Engineer: The target is a putative PIN-family toxin from a bacterial toxin-antitoxin system. Its sequence is: MLKVVLDTNVIVSGLNFPTSNPAKILLLVASGEIANLTSIHILNETKRILVDKFCWKGNEVEAAEVWLKTFSKSVNPKGRITVIDDESDNRILECAIEGQADFIISGDHHLTDLENYQGIKIVNPATFLALMTRLDEA

The starting design, a 67-residue minibinder, is: DESERERREFKEAYQELAREYLRLLRAGGDEESIERIESALRKAFILAAQSGARVPARFIESFLRSV

What is the site like?

Analyst: It is mostly helical, with target L27, A30 and S31 in one stretch and A63, W67 and F71 in another. Every structure and outcome here is a computed prediction, with nothing measured.

Engineer: True or false: Y14W+F45L would cost the binder some binding.

Analyst: True, predicted binding is lost. On binder helix 1, Y14 rests against target A30, W67 and F71 and hydrogen-bonds to W67; tryptophan loses A30 and that bond. On helix 2, F45 meets target W56, A63, A64 and W67, while the smaller leucine finds no lasting contact. Either edit could be responsible.

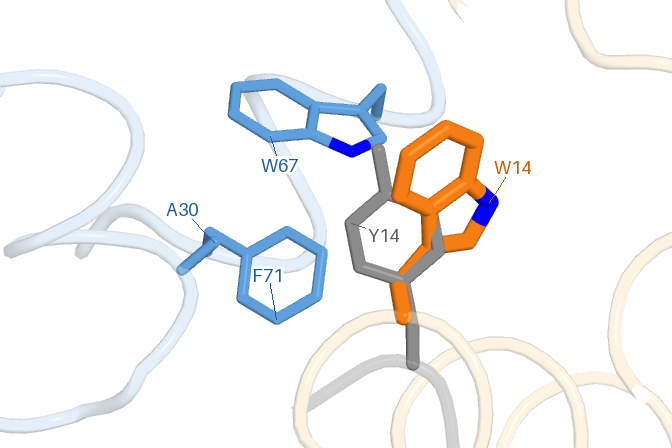
Y14W beside target A30, W67 and F71, with the old side chain gray, the new one orange and target residues blue. The close-ups each come from a single predicted structure, whose polar contacts are dashed; the text goes by what most predictions agree on, which may be fewer bonds.

Engineer: Would L25E be a step backward?

Analyst: No, a predicted step forward. This helix 1 leucine only grazes target L27, whereas glutamate forms a salt bridge with target K24. Pairing those charges probably outweighs binder L22 losing target L27. This candidate becomes the working design.

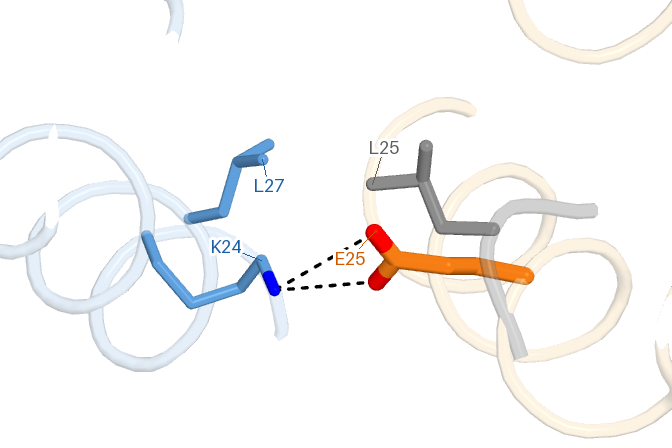
L25E with target K24 and L27.

Engineer: Hypothetically, would Y14F+A49M make binding worse or better?

Analyst: Far worse, as modelled. Binder F14 keeps tyrosine's packing partners. On helix 2, A49 has a backbone hydrogen bond to target N59 and touches E60; methionine meets W56 and A64 instead. The binder shifts, and its F45 loses target W56, A63 and A64. This candidate cannot separate the edits' effects.

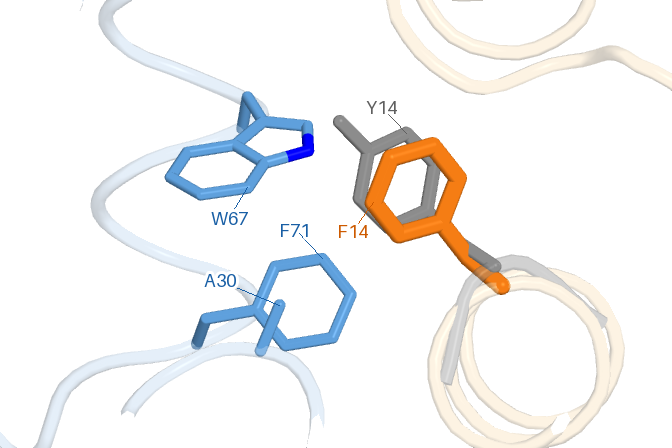
Y14F with target A30, W67 and F71.

Engineer: Say whether R7L+A49S hurts or helps.

Analyst: It hurts predicted binding. Position 7 on helix 1 trades a glancing contact with target T70 for one with V66. Serine at 49 only brushes target N59, E60 and A63, without alanine's backbone bond, which may contribute to the loss.

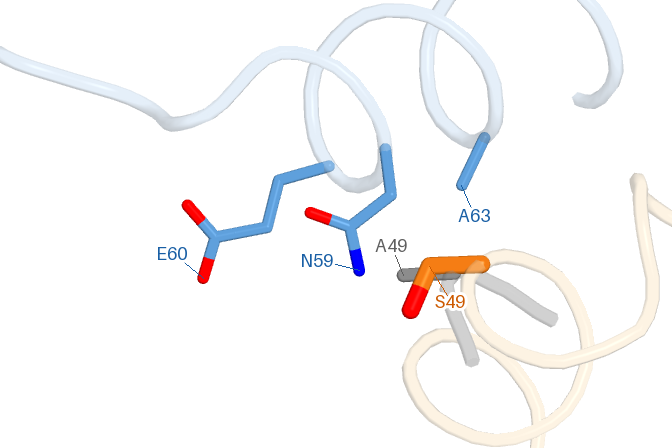
A49S with target N59, E60 and A63.

Engineer: Is binding diminished with E38Y?

Analyst: Yes, greatly, in the prediction. On helix 2, tyrosine settles against target P18, which glutamate hardly reaches, but binder A49 loses its hold on target N59 and E60. Accommodating the ring may disturb the helix farther along.

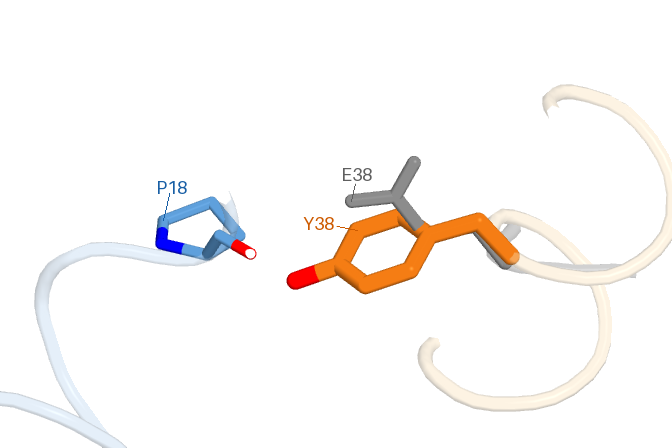
E38Y with target P18.

Engineer: True or false: A18V+A48H would cost some binding.

Analyst: True, and the predicted loss is large. Binder A18 on helix 1 sits against target A30 and S31, while A48 on helix 2 skims target A63. The candidate cannot be placed reliably, so its contacts are unknown. Crowding by the branched valine is one possibility, but histidine could also be responsible.

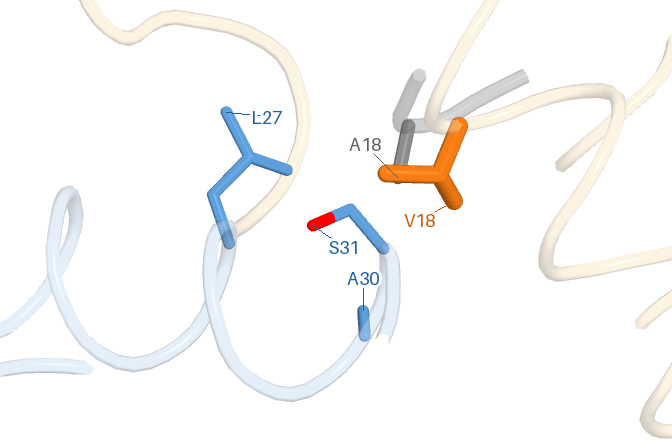
A18V with target L27, A30 and S31.

Engineer: Would Y14F alone be a step backward?

Analyst: Yes, predicted binding worsens sharply. The ring keeps target W67 and F71 but loses A30. The binder shifts, parting its F45 from target L15 and its A49 from target N59 and E60. Tyrosine's hydroxyl may help set the orientation, although the working design shows no hydrogen bond from it to the target.

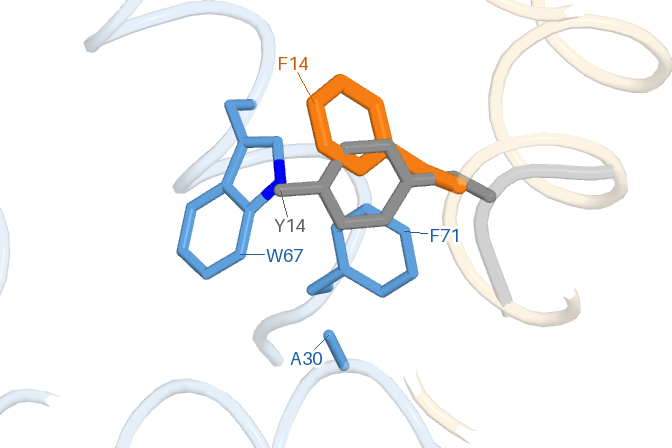
Y14F with target A30, W67 and F71.

Engineer: Would A48F+A49M make binding worse or better?

Analyst: Better, by prediction. Binder F48 goes beyond alanine's light touch on target A63 to cover A63, V66 and W67. Binder M49 exchanges target N59 and E60 for W56, A63, A64 and W67. Elsewhere, binder Q50 gains a backbone bond to target N59, and binder A53 meets target A63 and V66.

Filling this hydrophobic patch plausibly outweighs the losses: binder E25's salt bridge, A18's contact with target A30 and F45's with target W56. Both edits enter the working design, their separate contributions unknown.

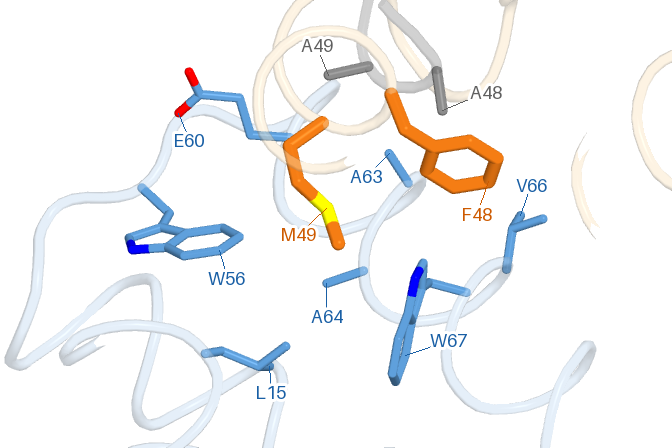
A48F+A49M with target W56, A63, A64, V66 and W67.

Engineer: Does K43Q hurt or help?

Analyst: Neither, as computed. Neither lysine nor glutamine at this helix 2 position keeps in contact with the target, so the charge seems dispensable. The working design retains K43.

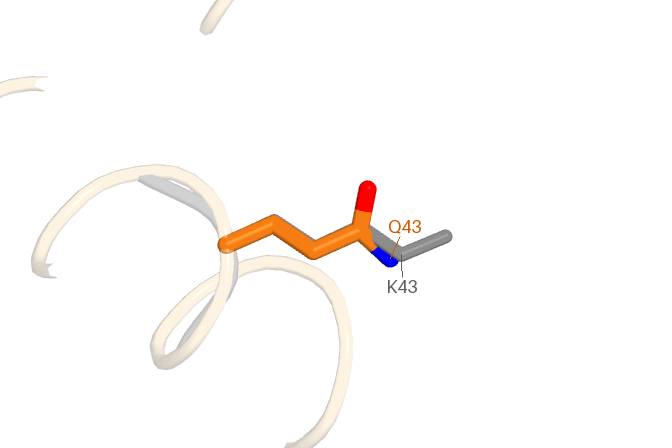
K43Q, with no target residue near enough to draw.

Engineer: Is binding diminished by Y14F in this working design?

Analyst: Yes, predicted binding is diminished. Phenylalanine preserves the packing against target A30, W67 and F71, and binder A18 even regains A30. The contacts do not explain the loss, but tyrosine is again preferred.

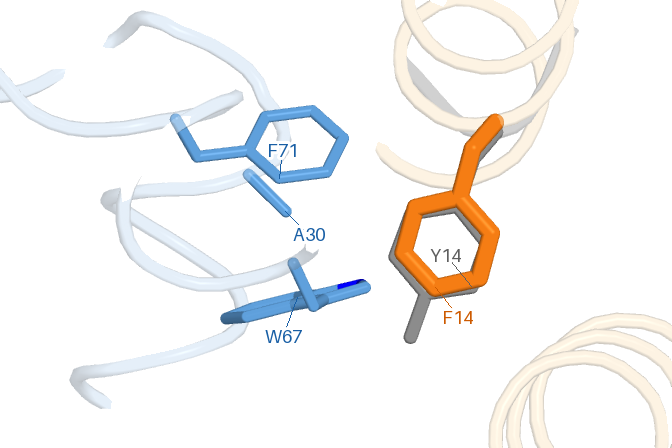
Y14F with target A30, W67 and F71.

Engineer: True or false: Q15I would cost some binding.

Analyst: True, a great deal in the prediction. On helix 1, Q15 hydrogen-bonds to the backbone of target A30 and lies against S31. Isoleucine's side chain cannot make that bond, a plausible cause, though this candidate's placement is too uncertain to show new contacts.

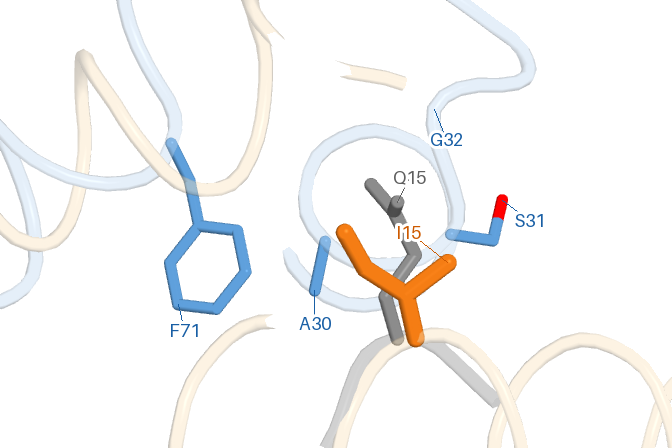
Q15I laid onto the earlier design's pose, with target A30, S31, G32 and F71.

Engineer: Would R7H+L22M be a step backward?

Analyst: Yes, modelled binding worsens. Histidine packs against and hydrogen-bonds to target T70, where arginine only skims V66 and T70. On helix 1, M22 keeps leucine's contact with target L28 and adds L27, while binder A18 regains target A30. These added contacts leave the decline unexplained.

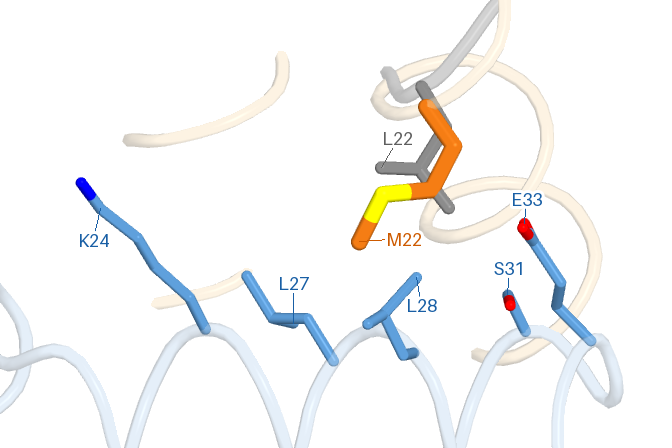
L22M with target K24, L27, L28, S31 and E33.

Engineer: Hypothetically, would L22F+M49V make binding worse or better?

Analyst: Neither, by prediction. Binder F22 extends beyond target L28 to K24, L27 and S31, and binder E25 recovers its salt bridge. The shorter V49 keeps target W56 and adds E60 but gives up A63, A64 and W67, while binder Q50 loses its backbone bond. Gains and losses may cancel, or both may be small. Neither edit is kept.

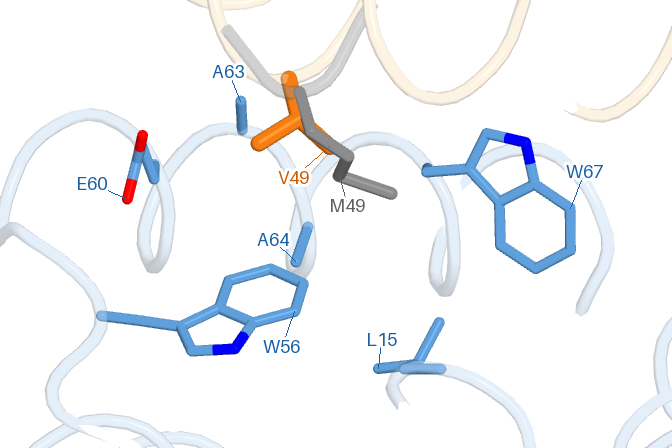
M49V with target W56, E60, A63, A64 and W67.

Engineer: Say whether R7I+R19Q hurts or helps.

Analyst: It helps predicted binding. Isoleucine nestles against target V66, which arginine only brushes. On helix 1, Q19 preserves arginine's packing and hydrogen bond to the backbone of target S31. A hydrophobic partner for V66 is a plausible benefit, but neither edit is isolated. Both join the working design.

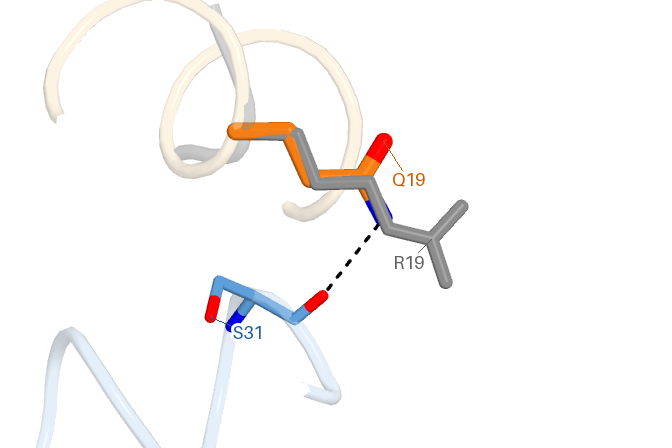
R19Q with target S31.

Engineer: Is binding diminished with I7L+Q15N?

Analyst: Yes, severely, as modelled. No dependable arrangement emerges to compare with binder I7's packing on target V66 or Q15's bond to target A30. Asparagine may be too short to reach that backbone, though leucine's different shape could also matter.

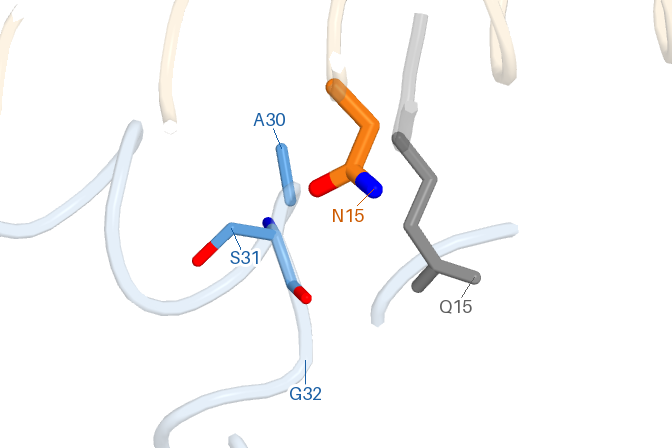
Q15N with target A30, S31 and G32.

Engineer: True or false: L22F alone would cost some binding.

Analyst: False; predicted binding stays about level. The ring again adds target K24, L27 and S31 to L28. Binder E25 regains its salt bridge, binder Y14 reaches target L27, and binder R42 meets target P18. The broader contact brings no evident benefit, so L22 stays.

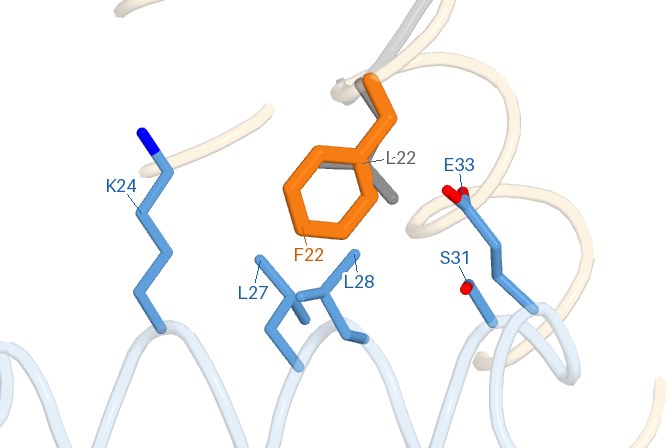
L22F with target K24, L27, L28 and S31.

Engineer: Which design is best overall?

Analyst: The one carrying R7I+Q19's edit R19Q together with L25E+A48F+A49M, predicted to bind far better than the start and with a confidently modelled interface: DESEREIREFKEAYQELAQEYLRLERAGGDEESIERIESALRKAFILFMQSGARVPARFIESFLRSV

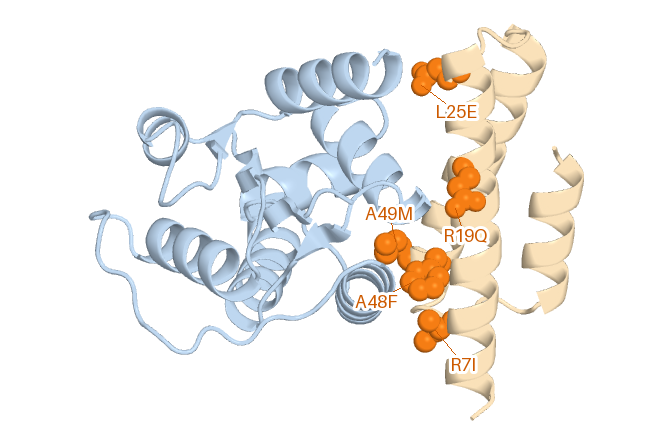
The final complex, with the target pale blue, the binder pale orange and side chains that differ from the start as orange spheres.

Engineer: What does this target want from a binder?

Analyst: On helix 1, the predictions favor tyrosine at 14 against target A30, W67 and F71, and side chains that can hydrogen-bond to the target's backbone: glutamine at 15 for A30 and at 19 for S31. Binder I7 supplies hydrophobic packing on target V66, and binder R26 pairs with target E33. Glutamate is favored over leucine at 25, although its salt bridge is absent from the final model. Position 22 accepts leucine or phenylalanine.

On helix 2, they favor large hydrophobic side chains, F45, F48 and M49, gathered around target W67 and its neighbors. They argue against phenylalanine at 14, isoleucine at 15 and tyrosine at 38. Shrinking binder F45, shortening Q15 or enlarging A18 also looks risky, though that evidence comes only from paired edits.